Our target is the flagellar biosynthesis protein FlaG from an unclassified Thermofilum.

Here is its sequence, which may be one domain of the protein: MLAYIWIIGYQGTLTQQASAQQLQERIKIEAVGYSGTNLDVYIRNIGDIQVTIDAVYVINPDGSVNNYVSSLGATLTPGQMGTIQVSGVTLTAGNTYVVKVVTAKGTEATYTWTYRT

And here is the starting nanobody, numbered sequentially along the chain: DVQLVESGGGLVQPGGSLRLSCAASGRTFSDYAMGWFRQAPGKEREFVVAITSDGSPTDAVSLEGRFTISRDNAKNTVYLQINSLRPEDTAVYYCASIRRRDGVLVIFDDPDTYWGQGTLVTVSS

Structure prediction before any mutation:
Amino acid sequence: MLAYIWIIGYQGTLTQQASAQQLQERIKIEAVGYSGTNLDVYIRNIGDIQVTIDAVYVINPDGSVNNYVSSLGATLTPGQMGTIQVSGVTLTAGNTYVVKVVTAKGTEATYTWTYRT
Amino acid sequence: DVQLVESGGGLVQPGGSLRLSCAASGRTFSDYAMGWFRQAPGKEREFVVAITSDGSPTDAVSLEGRFTISRDNAKNTVYLQINSLRPEDTAVYYCASIRRRDGVLVIFDDPDTYWGQGTLVTVSS
Repeated sequence: MLAYIWIIGYQGTLTQQASAQQLQERIKIEAVGYSGTNLDVYIRNIGDIQVTIDAVYVINPDGSVNNYVSSLGATLTPGQMGTIQVSGVTLTAGNTYVVKVVTAKGTEATYTWTYRT
Repeated sequence: DVQLVESGGGLVQPGGSLRLSCAASGRTFSDYAMGWFRQAPGKEREFVVAITSDGSPTDAVSLEGRFTISRDNAKNTVYLQINSLRPEDTAVYYCASIRRRDGVLVIFDDPDTYWGQGTLVTVSS
């Protein structure tokens, strides 16, 4: 009796978590590329709903912002991929940086990366 | 306009290697970033790796280091070296030119993105 009740409750929780995940924005940073003073960020909508990309930040090892772009207002439908260039980026080889993408609704994706030449 | 032609696909056994080529013609190749994408049957096209116009490859950590991109701007050609091939690597591989605009998100099915017709890689014993 008790084992069945526990199993039924556990299955209910998993079903609710799965349903909530289907309603969430899901974005992925697929890759970054650095050349000159430009960081190219490759972004894909891996979720089931449309997202609007608002900003991309490049974050230094000390947590400060290296540079960013904002107010992009760019829409990715499910499965769509795009690229955005952040200019004026100065990176030092051997340092670890964080790239952060933010949607208009506030969903964040991050990519931690050590720049090497 | 840029025309892209992929080659080098074929049937290969697991654990093998292939080198794909993407020959570009038309306007100046050296002004474009280039990328490789793949599409397995019944699946959506997925990003593999890209390389900047000056030859700096993107970090493709999700591919476990098995995929290496390079370019030869004198030959207008991009290469994809695929090592330790697995059955799940079976797909049509596409080469794409990628034009960037500062401060603008460029969607890959945008009219300014040029695609090749693809080359089939089949990994089976």

Every structure you will hear about is computed, and every verdict on binding is a prediction drawn from a modeled interface, with nothing measured.

We begin with A50Y/R100L. In simulations of the complex, this mutant binds far less favorably than the starting design, our first incumbent. Originally, binder A50 in CDR2 rests against target Y42, and binder R100 in CDR3 forms a salt bridge with target D40. The mutations put a large ring in place of a methyl group and remove a positive charge. The mutant finds no reliable placement on the target, so we have no new contacts to read and cannot divide the blame. We keep the starting design.

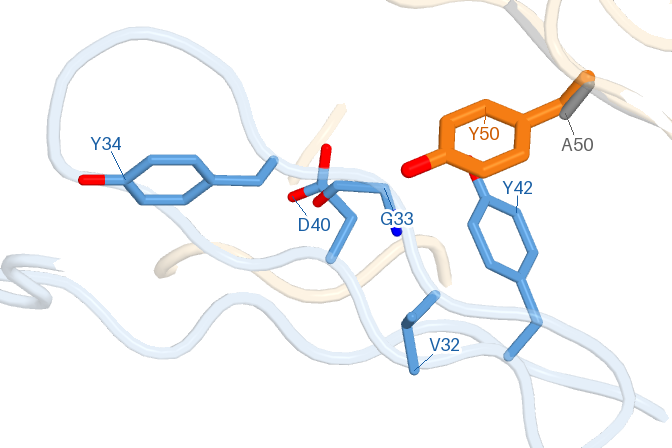
A50Y, with the mutant laid onto the earlier pose, showing the old side chain in gray, the new one in orange, and target V32, G33, Y34, D40 and Y42 in blue. The close-ups each come from a single predicted structure, whose polar contacts are dashed; the text follows the consensus of the predictions, so the two can differ.

The short version for R100K/L105E: likely no change in binding. Both positions are in CDR3. Lysine keeps the charge of R100 but holds no lasting contact with the target. Binder L105 lies among target I53, A74, L76 and G82, a largely nonpolar patch, whereas the glutamate only grazes G73. The pose shifts, and binder T52 and D54 let go of target S35, while binder I98 picks up Y42, M81 and G82. Those new contacts may offset the losses. The incumbent stays.

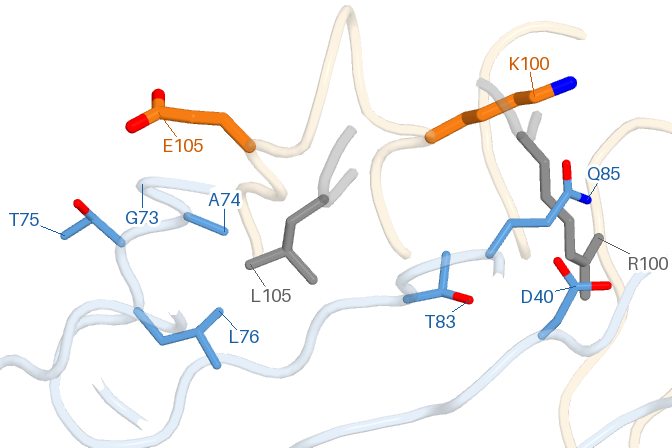
L105E and R100K, with target D40, G73, A74, L76, T83 and Q85.

The S56R/D102T change is predicted to help binding greatly. In CDR2, S56 hardly reaches target Y34. The longer arginine hydrogen bonds to the Y34 backbone and to Y115, and leans on S35. In CDR3, D102 has a hydrogen bond to target S87, while the threonine sits against S87 and bonds to Q85. Next door, binder G103 gains a backbone hydrogen bond with Q85, and binder A60 and I98 meet target A31 and Y42. Both loops seem better anchored, though we cannot credit either mutation alone. This becomes the incumbent.

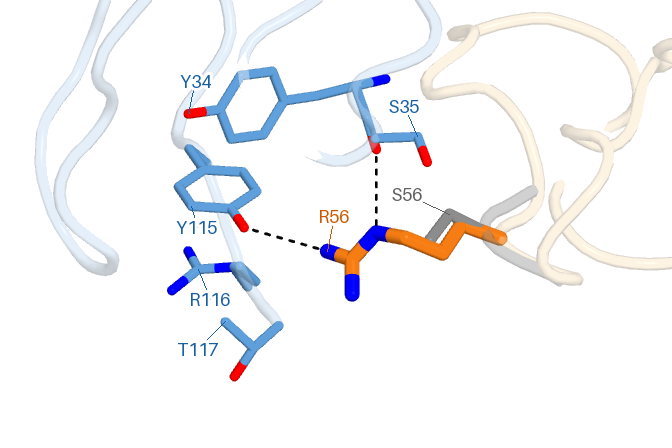
S56R, with target Y34, S35, Y115, R116 and T117.

Next we build D59T/G103E from that incumbent, and it is modeled as much the weaker binder. D59, in CDR2, pairs its backbone with target V32, hydrogen bonds to Y111 and touches W113. Threonine there only brushes E30 and A31. Glutamate at 103 loses the glycine's backbone bond with target Q85 and finds no stable replacement. The pose moves, and although binder R56 now forms a salt bridge with target D40, the hold on S35 is gone. Two backbone pairings vanish together, and either could matter. We discard both mutations.

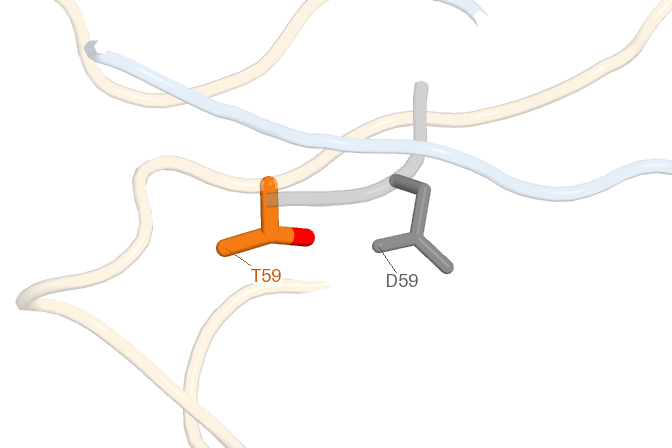
D59T, with the old binder laid onto the new pose and no target residue near enough to draw.

R56S/G103S appears strongly detrimental to predicted binding. Back to serine, position 56 gives up its hydrogen bonds to target Y34 and Y115. Serine at 103 loses the backbone bond with Q85, and nearby, binder T102 loses its own bond to Q85 and R100 its salt bridge. Glycine can adopt backbone angles that other residues find costly, so this turn of CDR3 may depend on it. But the arginine leaves at the same time, so that remains an inference. The incumbent stands.

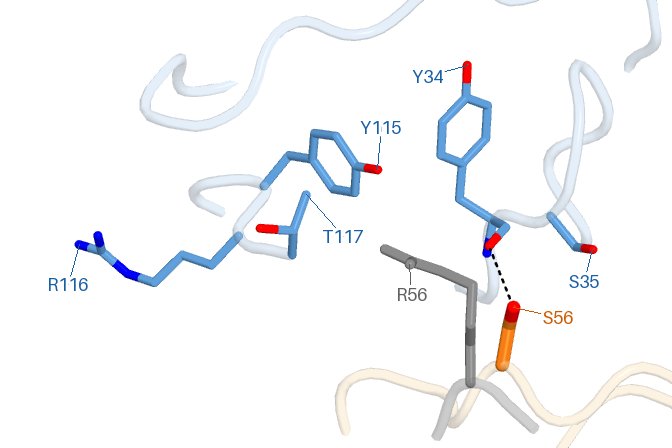
R56S, with target Y34, S35, Y115, R116 and T117.

In simulations, V106Q binds about as favorably as the incumbent. This CDR3 residue pairs with target T83 backbone to backbone, and glutamine keeps that hydrogen bond just as valine does. When the main chain makes the contact, quite different side chains can apparently serve. With nothing gained, we keep valine.

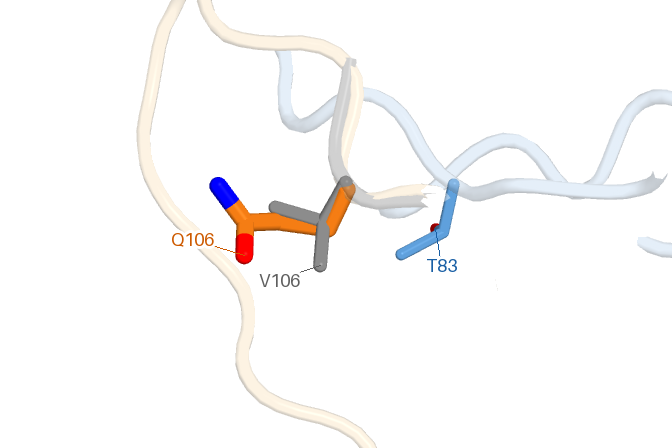
V106Q, with target T83.

The short version for R100G/R101V: likely better binding. Glycine gives up the CDR3 salt bridge with target D40 and lies only lightly against D40, T83 and Q85. Valine at 101 keeps the backbone bond with Q85 that arginine makes. Elsewhere, binder L105 slips off target T83, and I107 off L76. The contacts don't explain the gain. Perhaps the loop settles more easily without adjacent long, positive side chains. We can say that the salt bridge is dispensable in this setting, and we carry both mutations forward in the new incumbent.

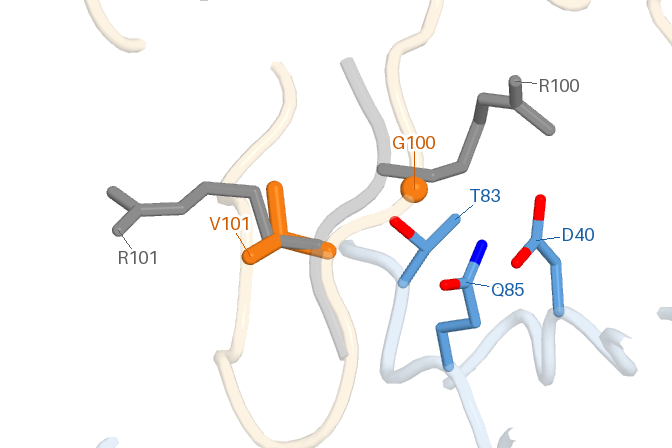
R100G and R101V, with target D40, T83 and Q85.

The T102L change is predicted to hurt binding badly. In the incumbent, this CDR3 threonine bonds to target Q85 through both its backbone and its side chain, and rests on S87. Leucine still touches both residues but makes neither hydrogen bond. Farther away, binder T52 and D54 lose target S35, and F47 loses Y42. With a single mutation, we can reasonably infer that this polar spot prefers a small side chain able to hydrogen bond. Threonine stays.

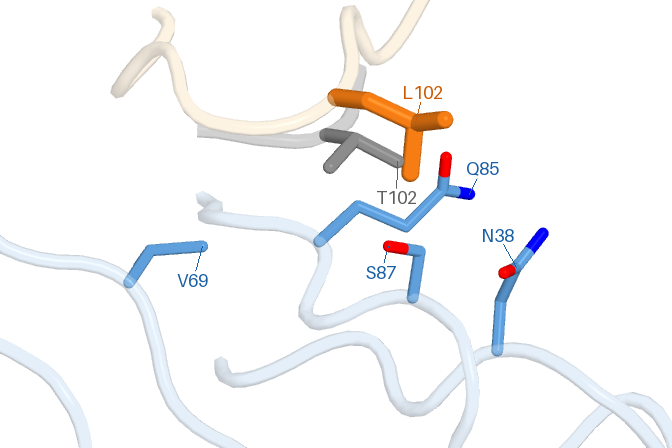
T102L, with target N38, V69, Q85 and S87.

We build T102V/G103V from the same incumbent, and it comes out as a far weaker predicted binder. Valine is nearly the shape of threonine but has no hydroxyl, and at 102 it keeps no consistent target contact. Valine at 103 merely skims target L72. The hydrogen bonds from both positions to Q85 disappear, and the nanobody takes a different pose. That fits a need for polarity at 102, for glycine at 103, or for both. Neither mutation is kept.

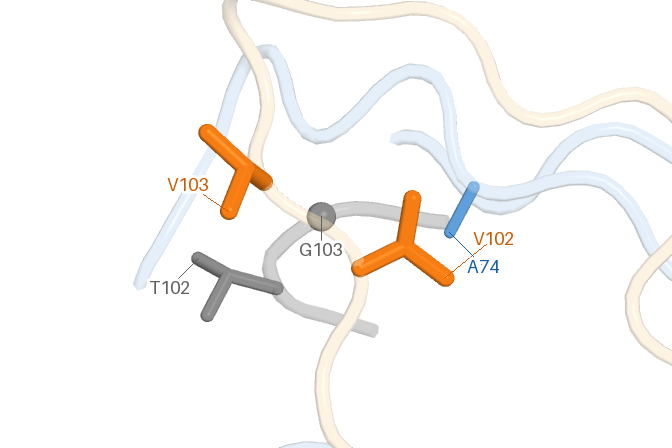
G103V and T102V, with the old binder laid onto the new pose, beside target A74.

D109Q appears inconsequential for predicted binding. This CDR3 aspartate sits at the fringe of the interface, just within reach of target Q80, and glutamine makes similarly faint contact with Q80 and M81. Binder V101 loses its backbone bond with Q85, at no evident cost. The charge at 109 seems to matter little, and the incumbent is unchanged.

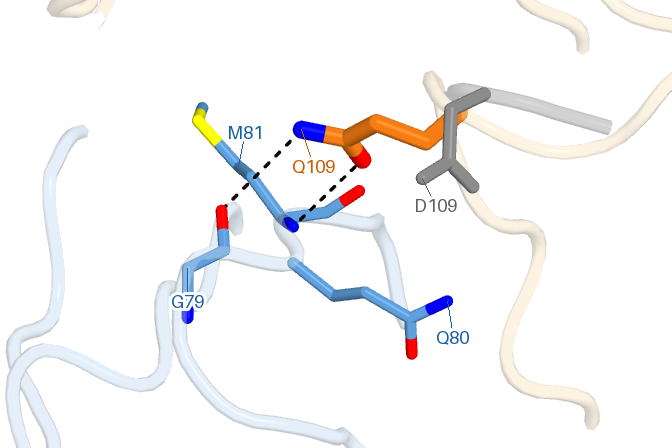
D109Q, with target G79, Q80 and M81.

In simulations, I98F/L105F binds far less favorably than the incumbent. Both mutations put aromatic rings into CDR3. I98 presses against target Y42, but phenylalanine loses that contact and scarcely reaches T83. L105 nestles among target A74, L76, G82 and I84, and its replacement adds I43, I53 and T83. Meanwhile, binder T52 and D54 leave target S35, and A60 loses its backbone bond to Y111. Either ring could be disturbing the fit, and we drop both.

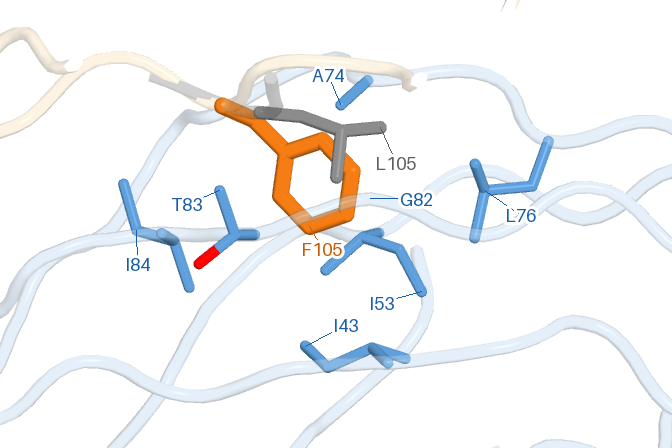
L105F, with target I43, I53, A74, L76, G82, T83 and I84.

The short version for A50Y on its own: likely much worse binding. The tyrosine keeps the alanine's contact with target Y42 and adds A31. But binder F47, in the framework, loses those same two residues, and T52 loses S35. The ring probably takes up room its neighbors need to lie close to the target's strands. That would also fit our first mutant, although R100L came with it there. We keep alanine.

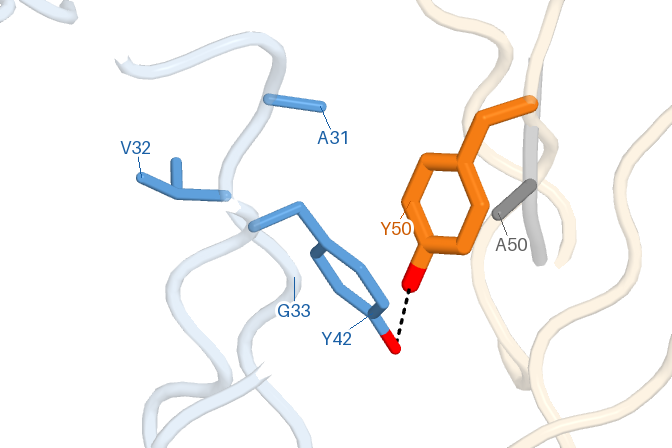
A50Y, with target A31, V32, G33 and Y42.

The T52V change is expected to hurt binding severely. This CDR2 threonine lies against target G33 and S35. Valine keeps G33 but trades S35 for Y42, while binder R56 loses its hydrogen bond to Y115 and I107 loses Q80. We have only swapped a hydroxyl for a methyl, and the threonine shows no hydrogen bond to the target, so the contacts explain this only partly. The hydroxyl may help shape CDR2, or simply suit the polar surroundings of S35. The incumbent holds.

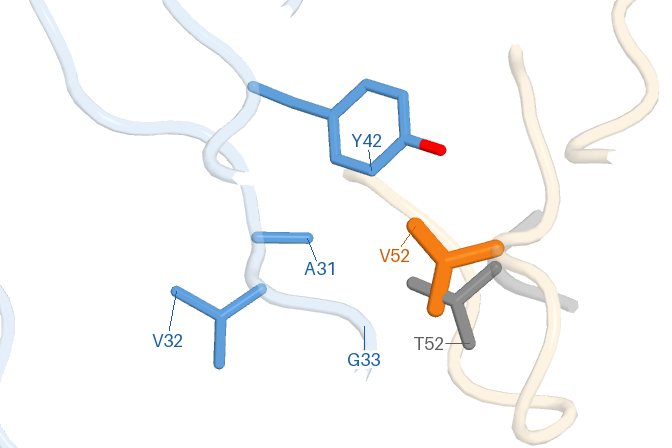
T52V, with the old binder laid onto the new pose, beside target A31, V32, G33 and Y42.

Now we build L105F alone from the incumbent, and it is modeled as by far the weaker binder. Again the ring keeps the leucine's partners and adds target I43, I53 and T83. Again binder T52 and D54 lose S35, and this time R56 loses Y115. So this mutation does damage without I98F. Remember that glutamate here was tolerated alongside R100K, in an earlier design and a shifted pose. The trouble therefore seems to be bulk, with the ring wedging into the patch at the expense of CDR2. Leucine stays.

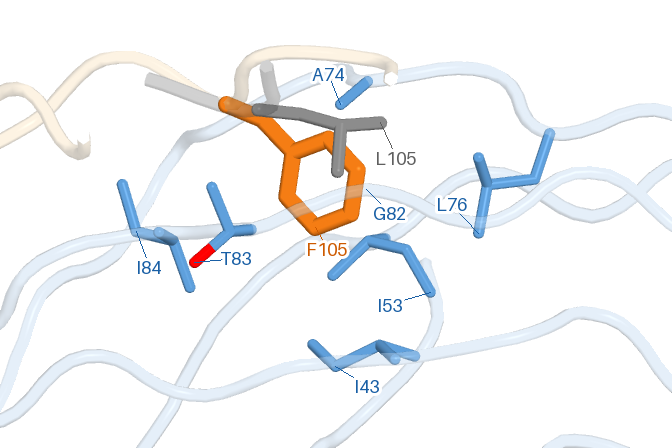
L105F, with target I43, I53, A74, L76, G82, T83 and I84.

I107L appears beneficial to predicted binding. Isoleucine and leucine both rest against target Q80 at this CDR3 position, and the new contact is elsewhere, between framework F37 of the binder and target M81. Moving the side chain's branch farther from the backbone may let the loop and framework seat more closely. This mutant becomes the incumbent.

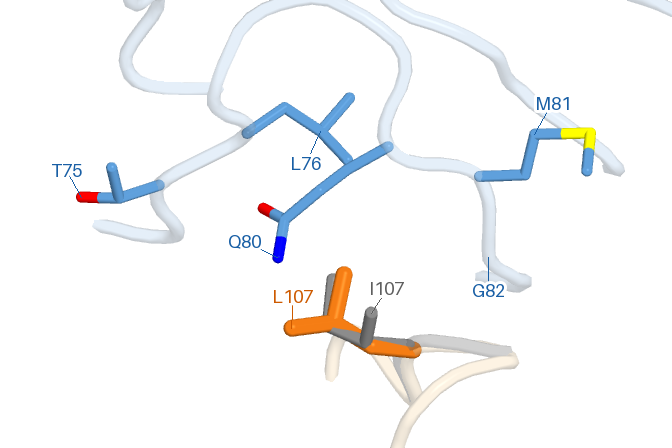
I107L, with target T75, L76, Q80, M81 and G82.

That design is our overall best. It carries S56R/R100G/R101V/D102T/I107L, has a confidently modeled interface, and is predicted to bind far better than the start.

Here is its sequence: DVQLVESGGGLVQPGGSLRLSCAASGRTFSDYAMGWFRQAPGKEREFVVAITSDGRPTDAVSLEGRFTISRDNAKNTVYLQINSLRPEDTAVYYCASIRGVTGVLVLFDDPDTYWGQGTLVTVSS

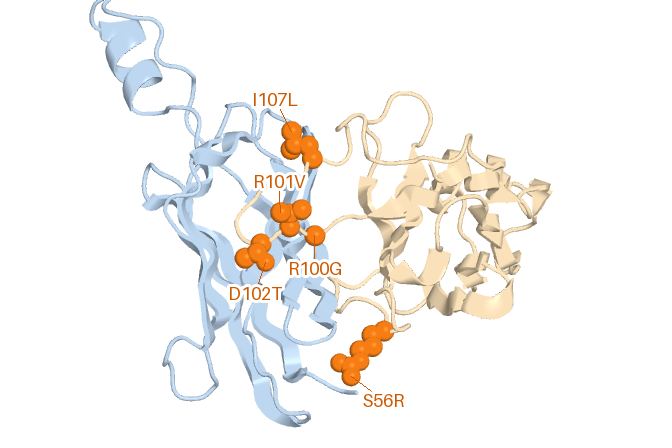
The whole final complex, with the target in pale blue, the binder in pale orange, and side chains that differ from the start as orange spheres.

So what does this target want? The predictions favor a binder that pairs with its strands backbone to backbone: binder D59 and V61 with target V32 and E30, and binder G103, V106 and F108 with target Q85, T83 and M81. Between those pairings, binder F47, A50, T58, I98 and F108 gather around target Y42.

On the CDR2 side, they favor a small residue at 50, threonine at 52 and aspartate at 54 beside target S35, and a long hydrogen bond donor, arginine, at 56 to reach Y115. In CDR3, they favor a small polar residue, threonine, at 102 for target Q85, and leucine at 105 and 107. Glycine and valine at 100 and 101 are favored as a pair, with no salt bridge to target D40 required. D59 and G103 look worth keeping, though neither was changed alone, while 106 and 109 each accept glutamine.

What the predictions disfavor is an aromatic ring at 50 or 105, or a nonpolar replacement for the threonine at 52 or 102. Several of those mutants touch more of the target locally while losing their hold on target S35, so judge each mutation by what happens across the whole interface.